Scientist: A leucine in one of the target's loops lies right against the nanobody. The target is an SGNH hydrolase-type esterase domain-containing protein from Bdelloidea, and both chains are numbered sequentially.

Target: MSVVLPWTKIYAVPYVDFISVGNKIPYEAESHKILEAINNAVRNAAAEAKIGFIDSVIPAFLGHEMYSADPYADGLDNLKNVFHPNQKGYEMIGKVVAAYIKLH

Starting nanobody: QVQLVESGGGLVQAGGSLRLSCAASRRFSDLDAMAWFRQAPGKEREFVAKIEWGVGETTYGDSVKGRFTISRDKGKNTVYLQMDSLKPEDTAVYYCAAAGVSTYGGKYKYRIYWGQGTQVTVSS

In silico complex, binder last:
Amino acid sequence: MSVVLPWTKIYAVPYVDFISVGNKIPYEAESHKILEAINNAVRNAAAEAKIGFIDSVIPAFLGHEMYSADPYADGLDNLKNVFHPNQKGYEMIGKVVAAYIKLH
Amino acid sequence: QVQLVESGGGLVQAGGSLRLSCAASRRFSDLDAMAWFRQAPGKEREFVAKIEWGVGETTYGDSVKGRFTISRDKGKNTVYLQMDSLKPEDTAVYYCAAAGVSTYGGKYKYRIYWGQGTQVTVSS
Repeated sequence: MSVVLPWTKIYAVPYVDFISVGNKIPYEAESHKILEAINNAVRNAAAEAKIGFIDSVIPAFLGHEMYSADPYADGLDNLKNVFHPNQKGYEMIGKVVAAYIKLH
Repeated sequence: QVQLVESGGGLVQAGGSLRLSCAASRRFSDLDAMAWFRQAPGKEREFVAKIEWGVGETTYGDSVKGRFTISRDKGKNTVYLQMDSLKPEDTAVYYCAAAGVSTYGGKYKYRIYWGQGTQVTVSS
């Protein structure tokens, strides 16, 4: 795909690590490992396709994980949006992506 | 393996100051951010401060704003936490975290890495 459109920059945006810190949920460490494995798979695919991979999205919620004092992602208390960014979360991801694109 | 080494913890009287350091292994090829968390006995781990590695933008937890300062030395892959006006409520194990890419056995791996923690005790 990038070979066909050399003037177009394409970026892969990884999953942000929204999982809580400090043993607030069962299987927390395993959940972090699952997200890590998914993001490594996306990183490998992006590398093969010669697509930029925005690593800095992954820690965007460090300090704002679900169940933190000021969360950027929803847990089981909001089933319609469980395990997804809230509005602050999407704004932070957008900020990180924009900064990356400006520099790369 | 990749290691984060915290230092500078100890016992201090209320109103005093401490400076924590956390050195990230040279095996980090690209750091995005470093942060401090803390956990007091019987409480959940809480965010203290974060510094973005490139531009140096900082973020603080509400309970430490105005008293704690996070800073970095990019040449040493080291983050610092200057803790002033310490209160007994600041007593906790302080954990360093780093987000970035490291090499291990010639392989690149992105994750959030955690230190083993350093004890800070503030006596009244």

How does the pair fit around that leucine, Leu62?

Colleague: The binder's framework and CDRs meet the Leu62 loop, while CDR3 also reaches neighboring helices. Every structure and every effect on binding here is computed, not measured.

Scientist: Take S29L+A99L. In the binder, Ser29 of CDR1 has no lasting contact, and Ala99 of CDR3 rests on target Pro59.

Colleague: It scores far below the start, and no reliable binding arrangement emerges. Leucine may crowd Pro59 in this particular pose, though either change could be responsible.

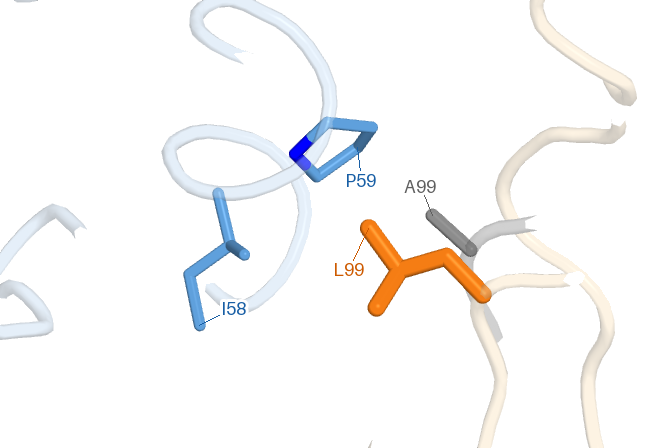
A99L beside target Ile58 and Pro59, with the old side chain gray, the new one orange and target residues blue. Dashes in these pictures mark polar contacts in a single prediction; the text follows the consensus of the predictions, so the two can differ.

Scientist: What about K50N+Y110W? Lys50 in CDR2 hydrogen-bonds to the backbone of target Leu62. Tyr110 in CDR3 lies against target Arg43, Asp55 and Ile58, and bonds to the Asp55 backbone.

Colleague: The pair is predicted to be strongly deleterious, leaving the placement uncertain. Asparagine may be too short for lysine's bond, and tryptophan lacks tyrosine's hydroxyl.

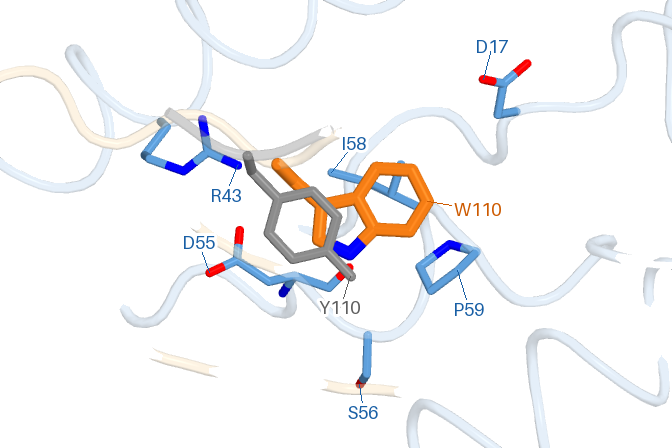
Y110W near target Arg43, Asp55 and Ile58.

Scientist: And A99V+Y110W, replacing the alanine on target Pro59 and that same tyrosine?

Colleague: That is computed to be highly unfavorable, with no dependable pose. Tryptophan is a recurring suspect, but valine's branch close to the backbone could also fit poorly.

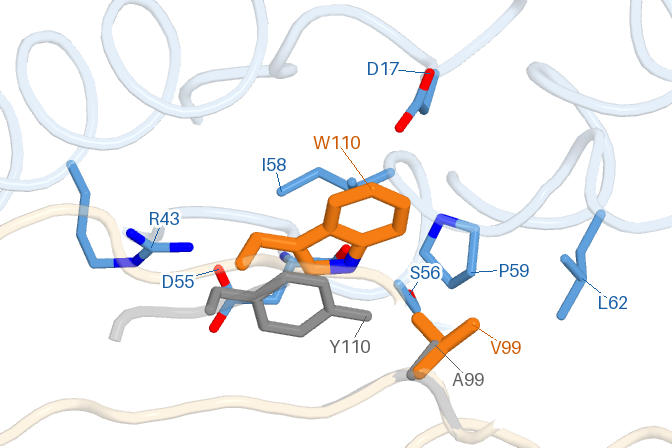
A99V+Y110W among target Asp55, Ile58, Pro59 and Leu62.

Scientist: How does E57D+R111Y fare? Glu57 in CDR2 has no regular partner, while Arg111 in CDR3 forms a salt bridge with target Glu36.

Colleague: Far below the start, and the model cannot settle the complex. Tyrosine has no positive charge to offer Glu36, which may explain the drop.

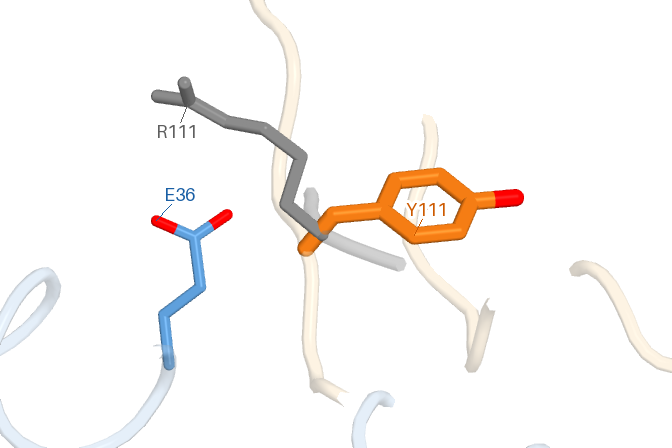
R111Y beside target Glu36.

Scientist: Consider D32N+K50M. Asp32 in CDR1 grazes target Asp55, Ser56 and Pro59, and Lys50 bonds to the Leu62 backbone.

Colleague: It scores below the start, though less severely. The pose is again doubtful. Methionine has roughly lysine's reach but cannot donate that hydrogen bond, a plausible cost.

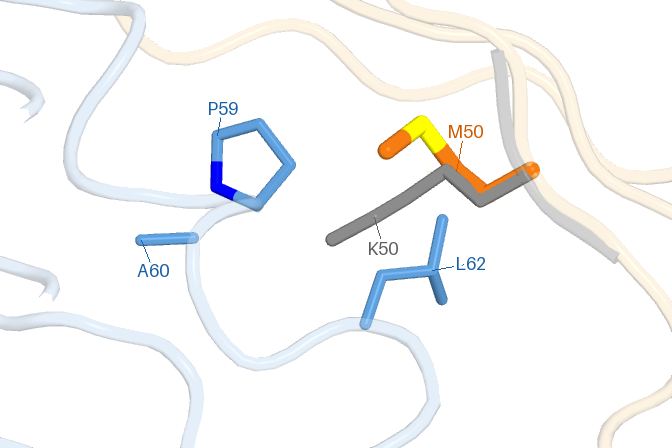
K50M near target Pro59, Ala60 and Leu62.

Scientist: What happens with E57R+I112W? Glu57 is unengaged, and Ile112 in CDR3 only brushes target Leu62.

Colleague: The prediction is strongly deleterious, with no trustworthy arrangement. The old contacts explain little, although a bulky indole may be hard to accommodate.

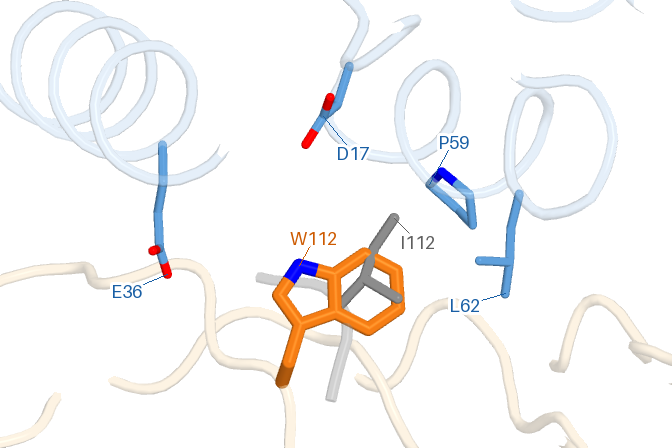
I112W near target Asp17, Glu36, Pro59 and Leu62.

Scientist: And A99L+Y110R, at the binder positions touching target Pro59 and the Arg43, Asp55 and Ile58 patch?

Colleague: It scores far below the start and lacks a convincing pose. Arginine removes the aromatic ring and could bring like charge toward Arg43, but the leucine's share is unknown.

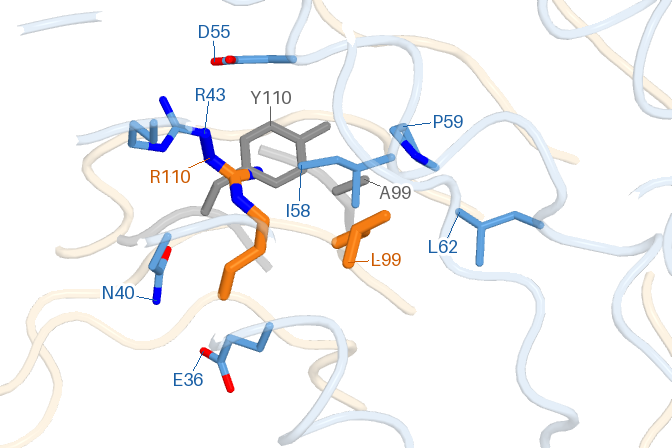
A99L+Y110R among target Arg43, Asp55, Ile58 and Pro59.

Scientist: What of E52L+I112R? Glu52 in CDR2 has no consistent contact, and Ile112 just skims target Leu62.

Colleague: This is predicted to be beneficial and becomes the running best. Leu52 sits on target Ala60, while Arg112 lies against target Val21 and forms a salt bridge with Glu65. Both pairings suit the chemistry, nonpolar with nonpolar and positive with negative, so either may help.

The pose also shifts. Binder Ala33, Phe47 and Val55 gain contacts with target Leu62, His64 and Ala99, respectively. Binder Phe37 leaves Leu62, and Glu44 and Arg45 let go of target Lys24.

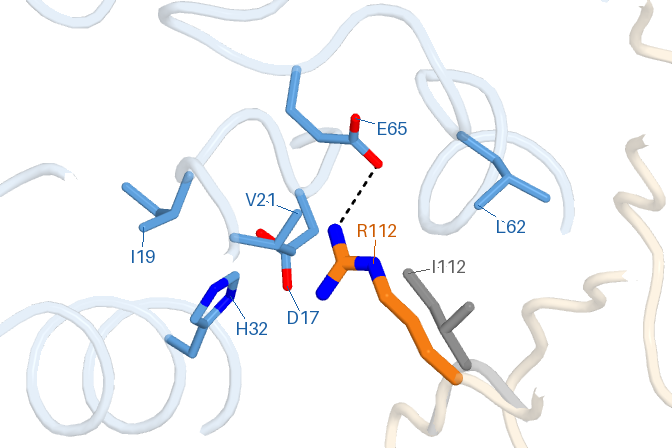
I112R near target Asp17, Val21 and Glu65, with the old binder laid onto the new pose.

Scientist: On that background, what does D32S+Y108N do? Asp32 grazes target Pro59. Tyr108 in CDR3 covers target Glu36, Asn39 and Ile58, with a backbone hydrogen bond to Asn40.

Colleague: It scores far below the running best. Ser32 still grazes Pro59, but Asn108 only skims target Asn40 and Arg43. Binder Arg112 gains a salt bridge to target Asp17, yet Glu57, Val101 and Arg112 lose contact with target Lys95, Ile58 and Val21, respectively. Losing the broad ring probably loosens the fit.

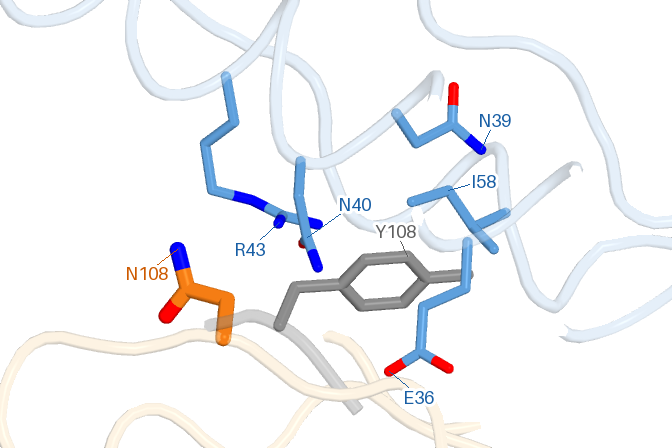
Y108N near target Glu36, Asn39, Asn40, Arg43 and Ile58.

Scientist: And M34V+L52P? Met34 in CDR1 lightly touches target Leu62, and Leu52 rests on Ala60.

Colleague: The result is computed to be very unfavorable, with the placement unresolved. Proline may distort CDR2, and position 34 usually faces a nanobody's core, where valine could leave a gap.

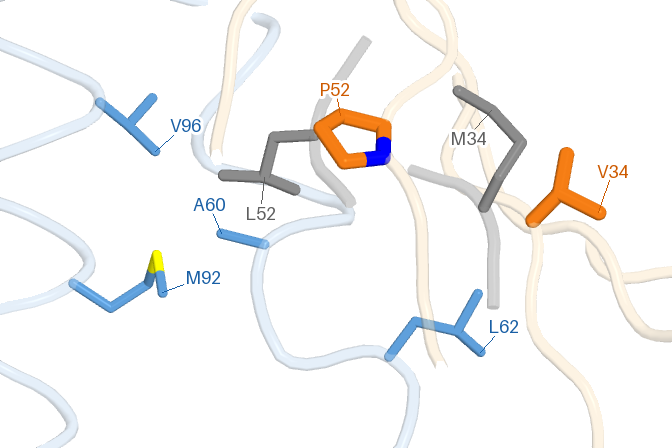
M34V+L52P near target Ala60, Leu62, Met92 and Val96.

Scientist: How about D32S+V101T? Asp32 is at the edge of target Pro59, and Val101 in CDR3 leans on Ile58.

Colleague: It falls far below the running best. Ser32 sits more fully against Pro59, but Thr101 leaves Ile58 and merely brushes target Arg43. Threonine trades one of valine's methyls for a hydroxyl, likely a poor match for a nonpolar partner.

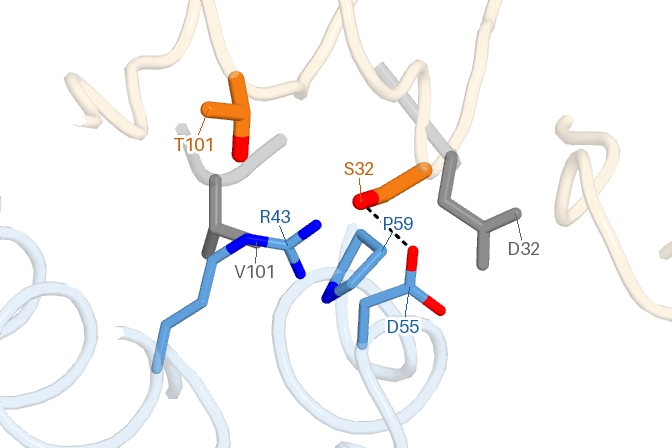
D32S+V101T near target Arg43, Asp55 and Pro59, with the old binder laid onto the new pose.

Scientist: Take L52G+Y108M, replacing the leucine on target Ala60 and the tyrosine across Glu36, Asn39 and Ile58.

Colleague: That is predicted to be strongly deleterious, and no clear pose results. Glycine has no side chain to offer, and methionine lacks a flat ring, so both regions may suffer.

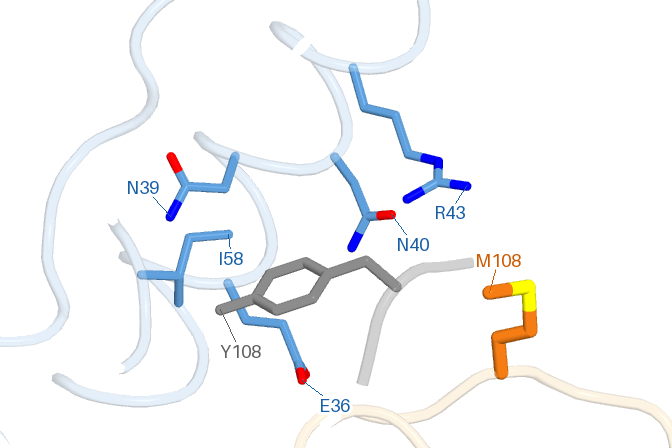
Y108M near target Glu36, Asn39, Asn40 and Ile58.

Scientist: What about V101T+Y110D? Val101 touches target Ile58. Tyr110 now lies against target Asp17, Ile58 and Pro59, with a backbone hydrogen bond to Glu36.

Colleague: It scores far below the running best. Thr101 only grazes target Arg43 and Asp55, while Asp110 sits close to target Asp17. Repulsion between the two acids probably adds to the lost nonpolar contact.

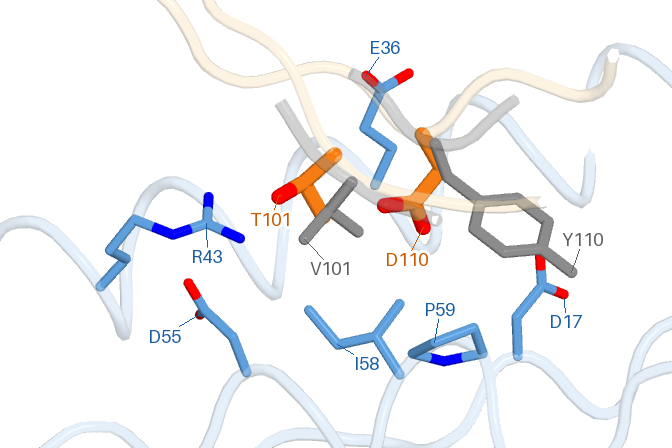
V101T+Y110D near target Asp17, Arg43, Asp55 and Ile58.

Scientist: And A35V+Y108W? Binder Ala35 is against target Leu62, and Tyr108 spans Glu36, Asn39 and Ile58.

Colleague: Highly unfavorable by computation, with no reliable complex. Both replacements are larger and may overfill their spaces.

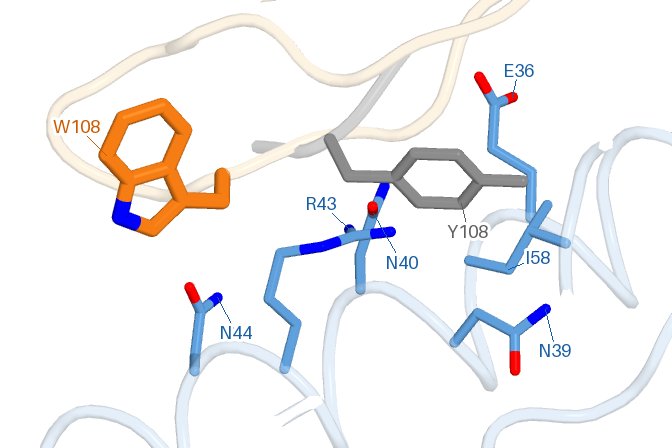
Y108W near target Glu36, Asn39, Asn40, Arg43 and Ile58.

Scientist: How does T59H+Y108K do? Thr59 in CDR2 hydrogen-bonds to target His64, and Tyr108 holds the same helical patch.

Colleague: The prediction is strongly deleterious, and the pose is uncertain. Histidine may not reproduce threonine's bonding geometry, while lysine gives up the ring and puts positive charge near target Arg43.

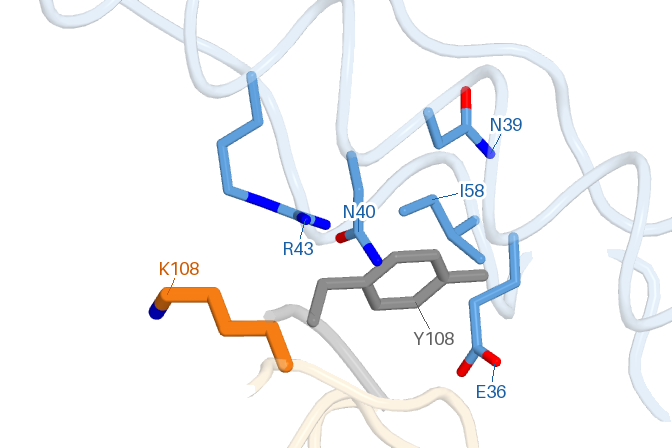
Y108K near target Glu36, Asn40, Arg43 and Ile58.

Scientist: What of A99L+T103Y? Binder Ala99 now touches target Leu62, and Thr103 in CDR3 just reaches Arg43.

Colleague: It scores far above the running best and takes its place. Leu99 contacts both Pro59 and Leu62, and Tyr103 lies against Arg43, where an aromatic ring suits arginine's flat, charged end. Binder Val101 gains target Pro59, Thr59 rests against His64, and Tyr110 moves from Pro59 toward Glu36. Binder Phe37 loses target Gly63.

A99L appeared in two low-scoring designs built on the start. The shifted pose may make room for it, or its companion changes may decide the outcome.

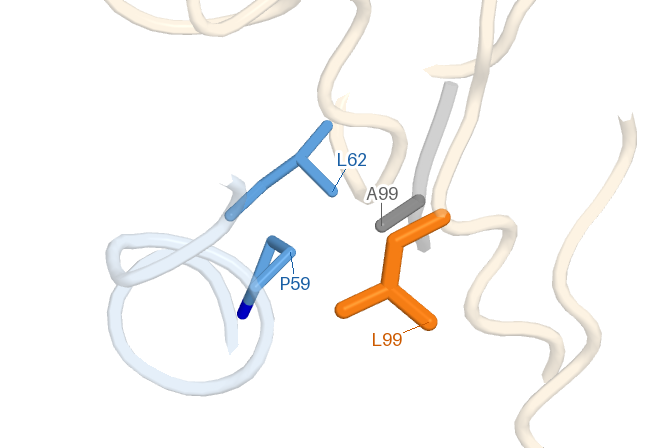
A99L beside target Pro59 and Leu62.

Scientist: And Y108F+Y110W? Tyr108 now touches target Arg43, Phe53, Asp55 and Ile58, hydrogen-bonding to Asp55 and, through backbone, Asn40. Tyr110 touches target Asp17, Glu36 and Ile58, bonding to Asn39 and, through backbone, Glu36.

Colleague: The pair is computed to be very unfavorable against the running best, with no secure pose. Both hydroxyls disappear, probably taking the bonds to Asp55 and Asn39 with them.

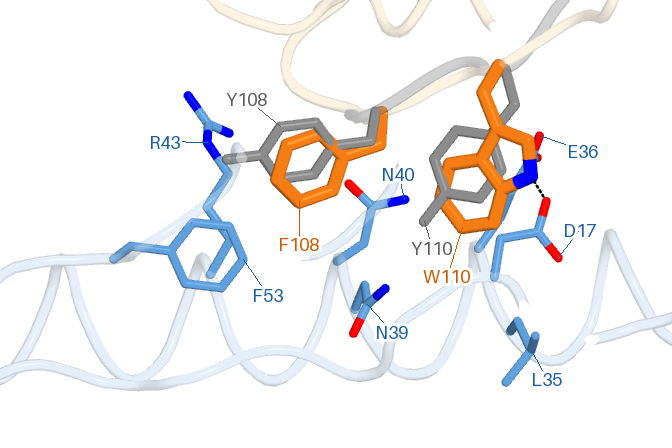
Y108F+Y110W near target Asp17, Glu36, Asn39, Arg43 and Phe53.

Scientist: Which design is best overall?

Colleague: The one carrying E52L+I112R and A99L+T103Y. It scores far above the start, with a confidently predicted interface.

Its sequence is: QVQLVESGGGLVQAGGSLRLSCAASRRFSDLDAMAWFRQAPGKEREFVAKILWGVGETTYGDSVKGRFTISRDKGKNTVYLQMDSLKPEDTAVYYCAALGVSYYGGKYKYRRYWGQGTQVTVSS

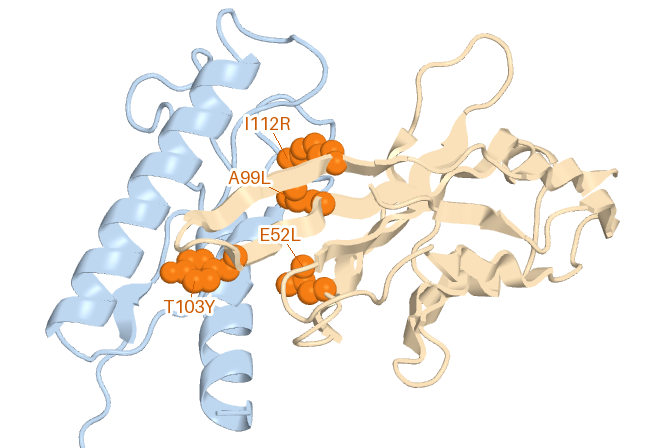
The whole final complex, with the target pale blue, the binder pale orange and side chains that differ from the start as orange spheres.

Scientist: So what does this target want from a binder?

Colleague: The predictions favor nonpolar cover over target Ile58, Pro59, Ala60 and Leu62, supplied by binder Leu52, Leu99 and Val101 alongside small Ala33 and Ala35. They favor tyrosines at binder positions 108 and 110, combining rings against target Ile58 with hydrogen bonds to Asp55 and Asn39, and another at 103 against Arg43.

Around that center, binder Arg112 pairs with target Asp17 and Glu65, Lys50 bonds to the backbone of target Ala60, and Thr59 and Phe47 meet target His64.

Changes came in pairs, so individual effects remain inferences. Still, the predictions argue against replacing binder Tyr108 or Tyr110, even with other aromatics, and against removing Lys50 or Arg111. They also disfavor threonine at 101, proline or glycine at 52, and an acid facing target Asp17.